# Nanobody swaps against a Desulfomicrobium HPt domain-containing protein

Target, the HPt domain-containing protein from Desulfomicrobium: MMSQSQTLDVEEALRRFNGNMAMFSKLLKRFVEINSNIEEKTAQIVSSGKSEEIFIFFHSIKGGFGNLSAKNLYEKTIVLESFARSGDLESIKKELPSFYDLYDQLKIAVADLEKSNS

Starting nanobody, numbered sequentially along the chain: QVQLQESGGGLVQAGGSLRLSCVASGRTEDLTARVWFRQAPGKERKFVAAIGPTIIHYAESVKGRFTISRDNAKNTVHLQMNSLKPEDTAVYYCHSDRRNSDDEYWGKGTQVTVSS

Predicted starting complex, target first:
């Protein structure tokens, strides 16, 4: 399913932030900056083979995506988190390329949102 | 505040079919994806399938044999299990979490036994 609102649901997020676009934009930009190396960090954590550490990593970023209303990333990390809970590292590795693609889409959506608000 | 209840398990011959249901009750509005896990005796709990507003995903071991579906009017998720094998024998658990919270919910499980 391809939908820009599923990449970043700004209307839903604004309801959570009581309409404060400036606050939402600031938090969104900070999230992307803090996670600028997410692909490298994800690869390192997954390559460790330590299922509990992998679970904690995906659980943490799942929370972030939920708070920002990045809905398809949130649901993707539910699947990745669930594989980690199962110790199924091969399935995690198989799903990483699509996870990275979804995150790239989020970065584009964030950049577009910043241009619209400048 | 949320309860998940599985049903539909039972004893079936290899090659047979079963349909599991997971009903959510309580404050269900903020629940997200519904996930099926299974746990065979002496083994770790394993992912089976997930369904949410934007995803449907299956473990490789069940692709083509199992179908997950959602009935939003009844807050119910179904797992249609066809071409069952003895290796599918397990307790099947329904799981969900609440977005923007650390709350997670598990059902009590339903036993599926596939005899050869």
């Amino acid at each position: 399913m391809m939908s820009q609102s599923q990449t970043l649901d700004v209307e839903e997020a604004l309801r959570r932030f009581n309409g404060n676009m400036a606050m939402f934009s600031k938090l969104l930009k900070r999230f992307v900056e803090i996670n600028s190396n997410i692909e490298e960090k994800t690869a390192q954590i997954v390559s460790s083979g330590k299922s509990e550490e992998i679970f904690i990593f995906f659980h943490s970023i799942k929370g972030g995506f939920g708070n920002l209303s990045a809905k398809n990333l949130y649901e993707k990390t539910i699947v990745l988190e669930s594989f980690a809970r199962s110790g199924d590292l091969e399935s995690i590795k198989k799903e990483l390329p699509s996870f990275y693609d979804l995150y790239d889409q989020l970065k584009i959506a964030v950049a577009d949102l910043e241009k619209s608000n400048s | 505040q949320v309860q998940l209840q599985e049903s539909g398990g039972g004893l079936v011959q290899a090659g047979g079919s079963l349909r599991l249901s997971c009903v959510a009750s309580g404050r269900t509005e903020d629940l997200t994806a519904r996930v099926w896990f299974r746990q065979a005796p002496g083994k770790e709990r394993k992912f089976v399938a997930a369904i949410g507003p934007t995803i449907i995903h299956y473990a490789e071991s069940v692709k083509g044999r199992f179908t997950i579906s959602r009935d939003n009017a009844k807050n119910t998720v179904h797992l249609q299990m066809n071409s069952l094998k003895p290796e599918d024998t397990a307790v099947y658990y329904c799981h969900s979490d609440r977005r923007n919270s650390d709350d997670e919910y598990w059902g009590k499980g339903t036993q599926v036994t596939v005899s050869s």

Every structure and binding effect here is computed rather than measured, so treat each as a prediction, however plausible.

## Step 1: A50S and G52R

As long as A50S and G52R are included, the binder is predicted to fall far behind the parent, here the starting design. CDR2 residues Ala50 and Gly52 only graze target Val79 and Glu75, respectively, and the variant has no reliable pose. Arginine might complement Glu75, but probably lacks room where glycine sits. Neither swap is kept.

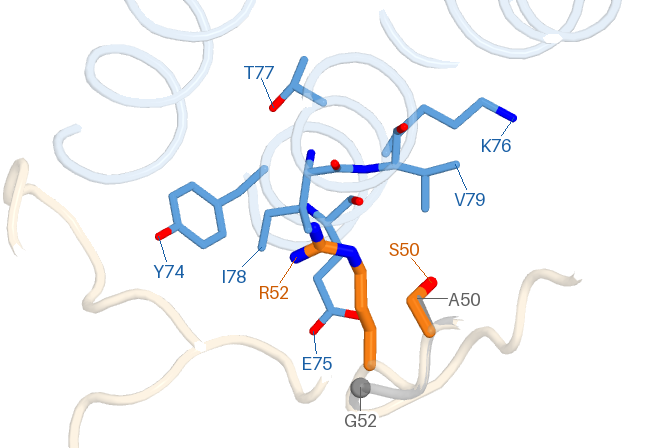
G52R and A50S laid onto the parent's pose near target Glu75 and Val79, with old side chains gray, new ones orange and target residues blue. The close-ups each come from a single predicted structure, whose polar contacts are dashed; the text counts only contacts that most of the models share.

## Step 2: T54V and I55L

T54V with I55L is binding-neutral in the prediction. In CDR2, Val54 gives up threonine's side-chain hydrogen bond to target Glu75 but reaches Asn72, while Leu55 adds contact with target Lys76. Both keep their backbone hydrogen bonds to Glu75, though binder Pro53 stops packing there. Gains and losses seem to cancel, and the parent stays.

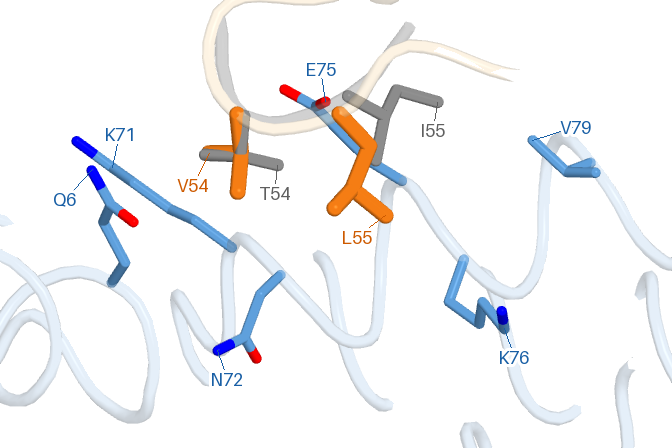
T54V and I55L beside target Asn72, Glu75 and Lys76.

## Step 3: T54V, I55R and H95R

Set against the parent, T54V, I55R and H95R are predicted to bind far worse, and are dropped. No dependable pose emerges. Val54 is tolerated in step 2, so suspicion falls on the arginines: Arg55 puts positive charge near target Lys76, and Arg95 replaces a CDR3 histidine that brushes target Arg85. Either could cause repulsion.

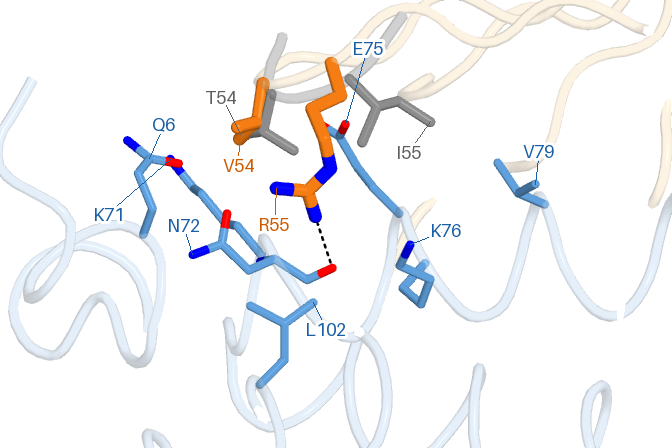
T54V and I55R with target Gln6, Glu75 and Lys76.

## Step 4: P53R

With P53R, the binder is expected to bind about as tightly as the parent, which stays. CDR2 Pro53 rests against target Glu75. Arginine, which unlike proline has a backbone NH, makes a backbone hydrogen bond to that residue. However, its charge approaches target Lys71 and binder Thr54 loses its packing on Glu75, plausibly offsetting the benefit.

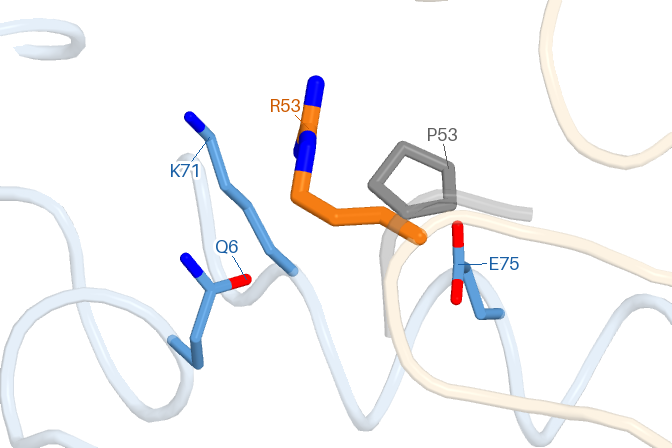
P53R near target Lys71 and Glu75.

## Step 5: T54A, N100S and D102P

For T54A, N100S and D102P, predicted binding deteriorates, so the parent stands. Ala54 keeps the backbone bond to target Glu75 and touches Asn72, but loses the side-chain bond and the packing on Gln6 and Glu75. In CDR3, Ser100 loses asparagine's hydrogen bond to the target Asn67 backbone, and Pro102 loses a faint contact with target His59. The thinner interface may explain the drop.

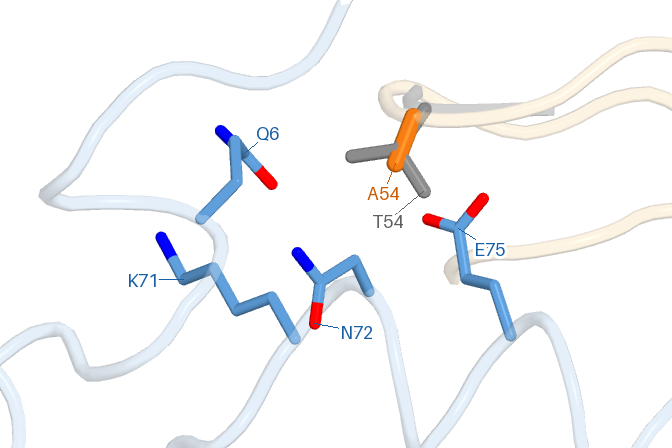
T54A with target Gln6, Asn72 and Glu75.

## Step 6: G52Y and D102S

The model estimates that G52Y with D102S sharply diminishes binding, leaving no trustworthy pose. The original residues only skim target Glu75 and His59. This second bulky replacement for Gly52 again suggests that CDR2 needs glycine's small size or flexibility, although neither case isolates it. Both swaps are discarded.

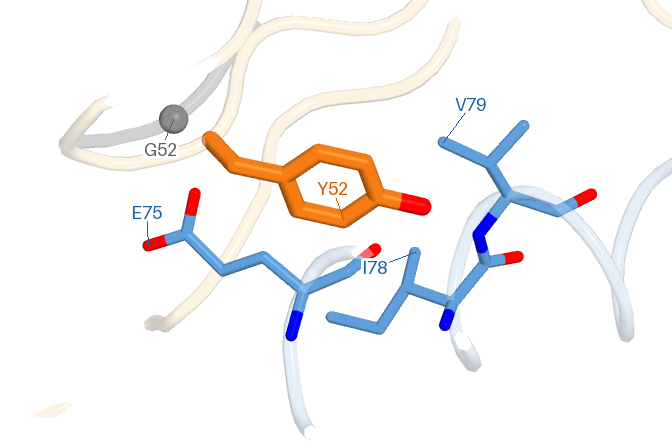
G52Y laid onto the parent's pose near target Glu75, Ile78 and Val79.

## Step 7: T32V, I55H and E104Q

Carrying T32V, I55H and E104Q, the binder is predicted to trail the parent badly, and none is retained. In the parent, CDR1 Thr32 leans on target Tyr74, Ile55 on Glu75, and CDR3 Glu104 forms a salt bridge with Arg85. Neutral glutamine cannot supply that charge pairing, but without a credible pose the cause stays open.

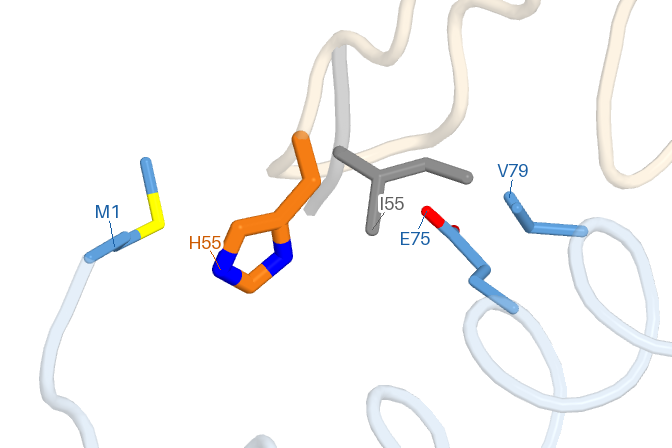
I55H laid onto the parent's pose near target Glu75 and Val79.

## Step 8: D97Y

D97Y comes out binding-neutral in the model and is not adopted. CDR3 Asp97 pairs with target Lys62 and hydrogen-bonds to Tyr74, but sits near the like-charged Glu81. Tyrosine instead lies against target His59, Lys62, Ile78 and Glu81, hydrogen-bonding to Glu81 and Arg85. Binder Asp102 gains a bond to His59, while Arg99 loses target Glu12 and Tyr74, and Asn100 loses Asn67. It looks like an even trade.

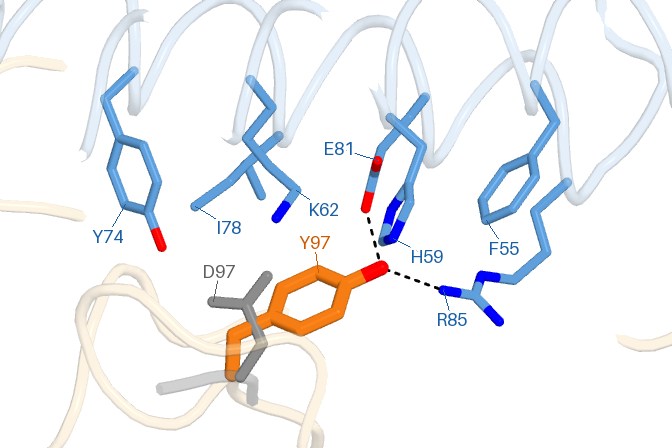
D97Y among target His59, Lys62, Ile78, Glu81 and Arg85.

## Step 9: D97R

D97R ranks far below the parent for predicted binding, with no convincing pose, and is dropped. Reversing the charge removes the salt bridge to target Lys62 and puts a cation near Lys62 and Arg85. Since bulky, neutral tyrosine is tolerated here, charge is a likelier problem than size.

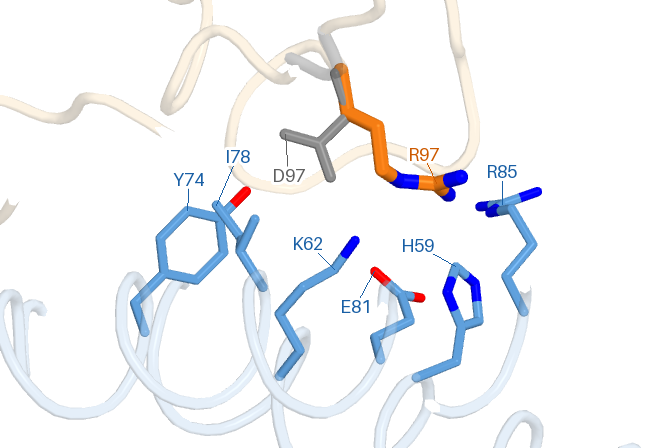
D97R laid onto the parent's pose near target Lys62, Glu81 and Arg85.

## Step 10: V35A, R99V and N100Q

With V35A, R99V and N100Q, the binder is expected to bind far less tightly, so the parent remains. CDR1 Val35 lightly touches target Ile78 and Ser82, Asn100 bonds to Asn67, and Arg99 pairs with Glu12 while lying against Gly66 and Tyr74. Valine has neither arginine's charge nor its reach, making R99V a suspect, but there is no reliable pose to check.

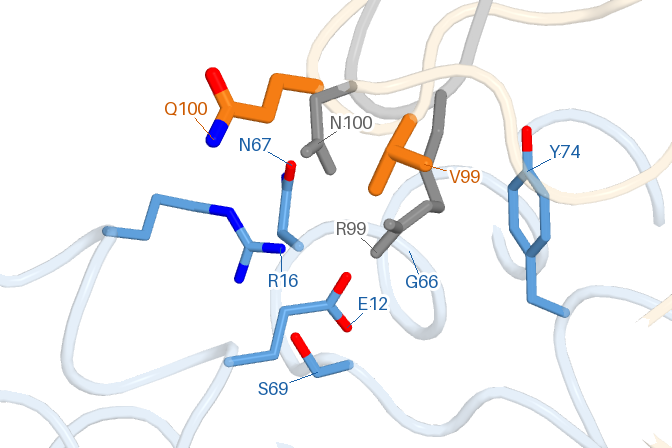
R99V and N100Q near target Glu12, Gly66, Asn67 and Tyr74.

## Step 11: A33V

For A33V, predicted binding improves greatly, making this the new parent. CDR1 Ala33 touches target Ile78, and valine keeps that contact while reaching Glu75. Its extra methyl groups probably fill space against the helix. The gain comes even though binder Thr32's packing and Asp97's hydrogen bond, both to target Tyr74, are lost.

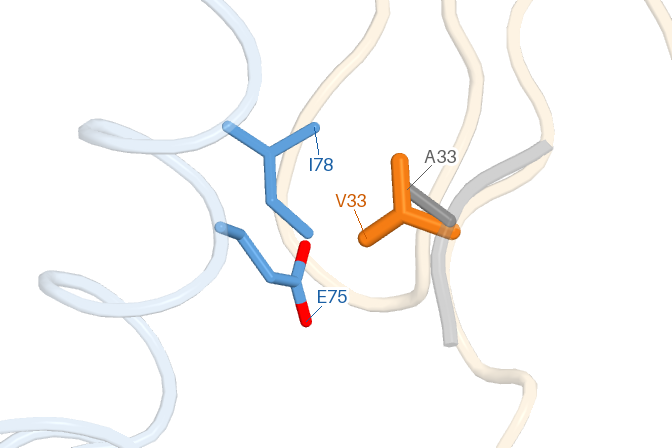
A33V beside target Glu75 and Ile78.

## Step 12: T54I and I55L

The model estimates that T54I with I55L boosts binding, and both carry forward. Ile54 gives up the side-chain bond to target Glu75 but extends its packing to Met2 and Lys71. Leu55 adds target Met2 and Lys76. Both backbone bonds to Glu75 survive, and binder Arg45 gains one to target Ser86, while Pro53's packing fades. Isoleucine's extra carbon may explain the contrast with step 2, though the parent differs too.

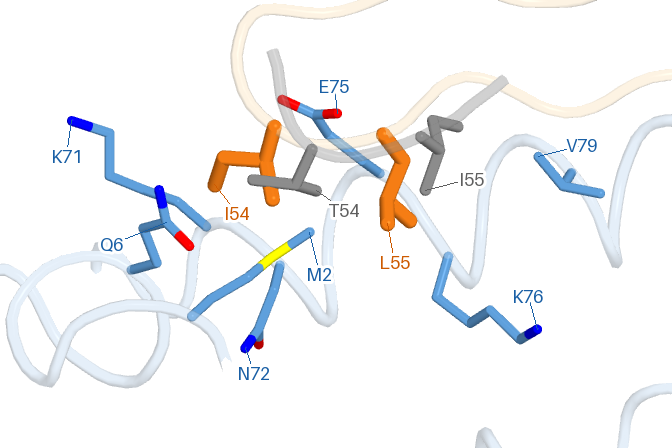
T54I and I55L with target Met2, Lys71, Glu75 and Lys76.

## Step 13: D30N, P53R and N100F

With D30N, P53R and N100F included, the binder is predicted to outbind the parent, and replaces it. CDR1 position 30 has no stable target contact before or after. Arg53 turns a slight touch on target Glu75 into a backbone hydrogen bond. Phe100 trades the bond to target Asn67 for packing against Arg16, Gly66 and Asn67. Binder Glu60 also gains a salt bridge to target Lys94, and Arg99 a hydrogen bond to Ser69. The broad ring plausibly helps, but no swap can be credited alone.

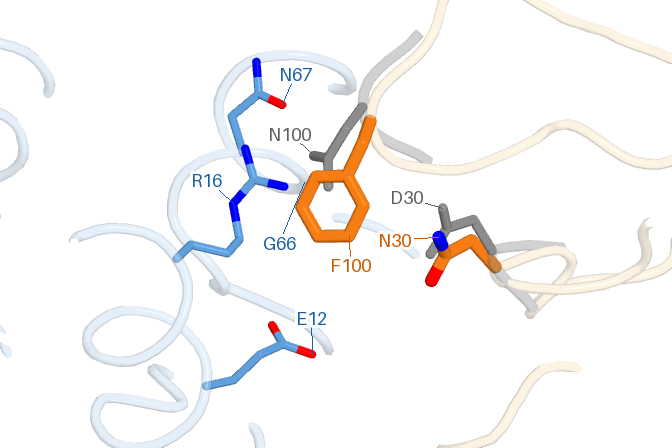
N100F and D30N, with target Arg16, Gly66 and Asn67.

## Step 14: T32M

T32M is computed to be binding-neutral and is left out. Thr32 now only grazes target Tyr74. The longer methionine settles against it, and binder Arg99 gains a backbone hydrogen bond to the same residue. These additions apparently count for little.

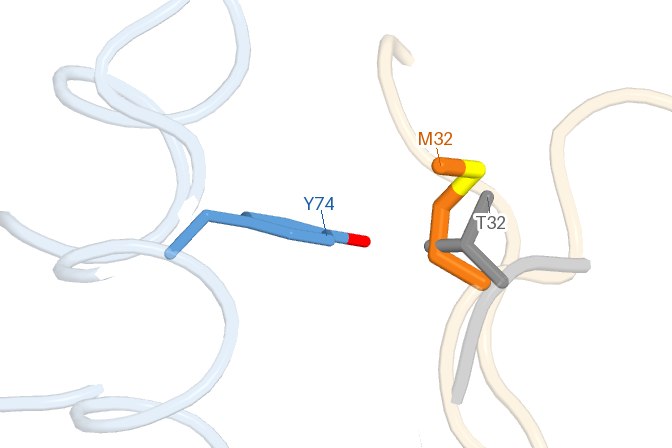
T32M beside target Tyr74.

## Step 15: F100Y

F100Y matches the parent in predicted binding, so Phe100 stays. Both rings cover target Arg16, Gly66 and Asn67, and the hydroxyl adds no hydrogen bond to the target. The ring itself seems to do the work.

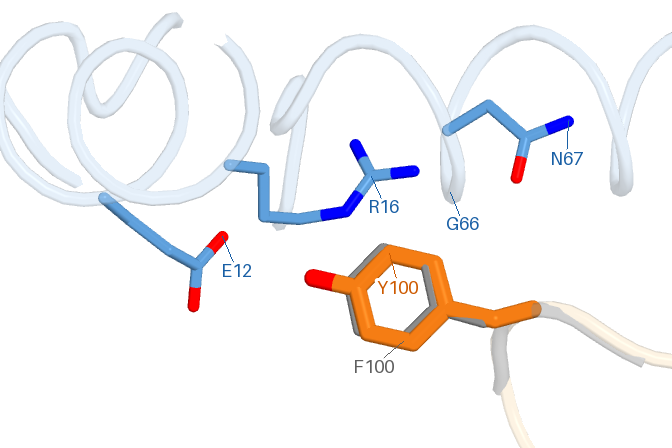
F100Y near target Arg16, Gly66 and Asn67.

## Step 16: T32Y, R53S and R99F

With T32Y, R53S and R99F, the binder is expected to bind much less tightly, and all are rejected. Tyr32 hydrogen-bonds to target Glu12 and touches Lys71, while Ser53 adds a second bond to Glu75. Phe99 packs widely but loses arginine's salt bridge to target Glu12 and hydrogen bonds to Gly66 and Ser69. Binder Phe100 shifts from Gly66 and Asn67 toward Glu12. As in step 10, removing Arg99 is a likely but unisolated cause.

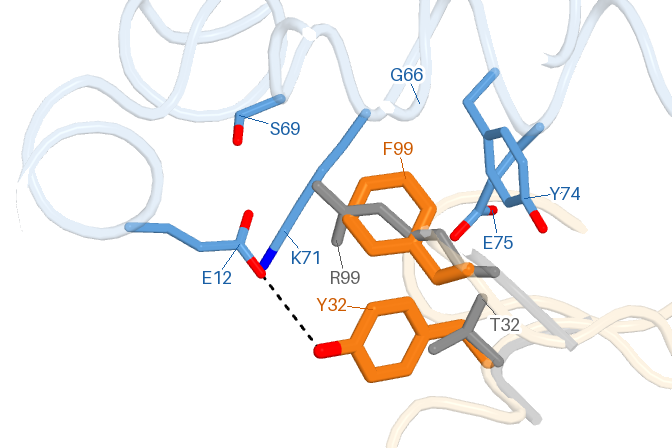
R99F and T32Y among target Glu12, Gly66, Ser69, Lys71 and Tyr74.

## What this target wants

The best design comes from step 13 and carries D30N, A33V, P53R, T54I, I55L and N100F. It has a confidently modelled interface and is predicted to bind far better than the start.

Final sequence: QVQLQESGGGLVQAGGSLRLSCVASGRTENLTVRVWFRQAPGKERKFVAAIGRILIHYAESVKGRFTISRDNAKNTVHLQMNSLKPEDTAVYYCHSDRRFSDDEYWGKGTQVTVSS

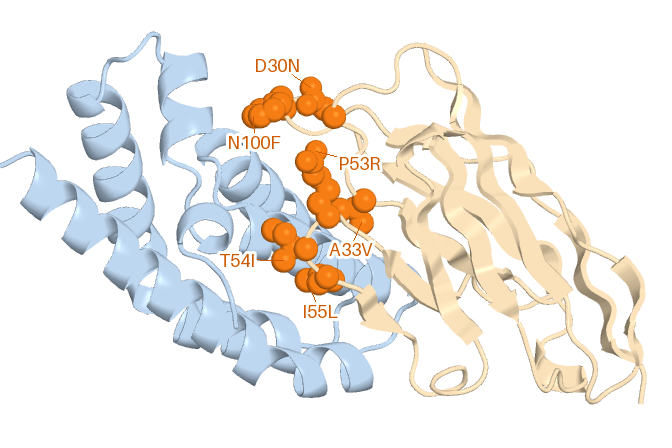
The final complex, with the target pale blue, the binder pale orange and side chains that differ from the start as orange spheres.

The predictions favor snug hydrophobic packing around target Glu75 and Ile78. Binder Val33 is the clearest gain, followed by the Ile54 and Leu55 pair, with the backbone of residues 53 to 55 hydrogen-bonding to Glu75. Binder Phe37, Phe47, His57 and Trp106, never varied, cover the target surface from Val79 to Ser86.

In CDR3, they favor keeping Arg99 opposite target Glu12 and Glu104 opposite Arg85, with aspartate or tyrosine at 97 and phenylalanine or tyrosine at 100. Avoid positive charge at 97. On weaker evidence from combined swaps, also avoid bulk at 52, arginine or histidine at 55, arginine at 95 and hydrophobic replacements for Arg99.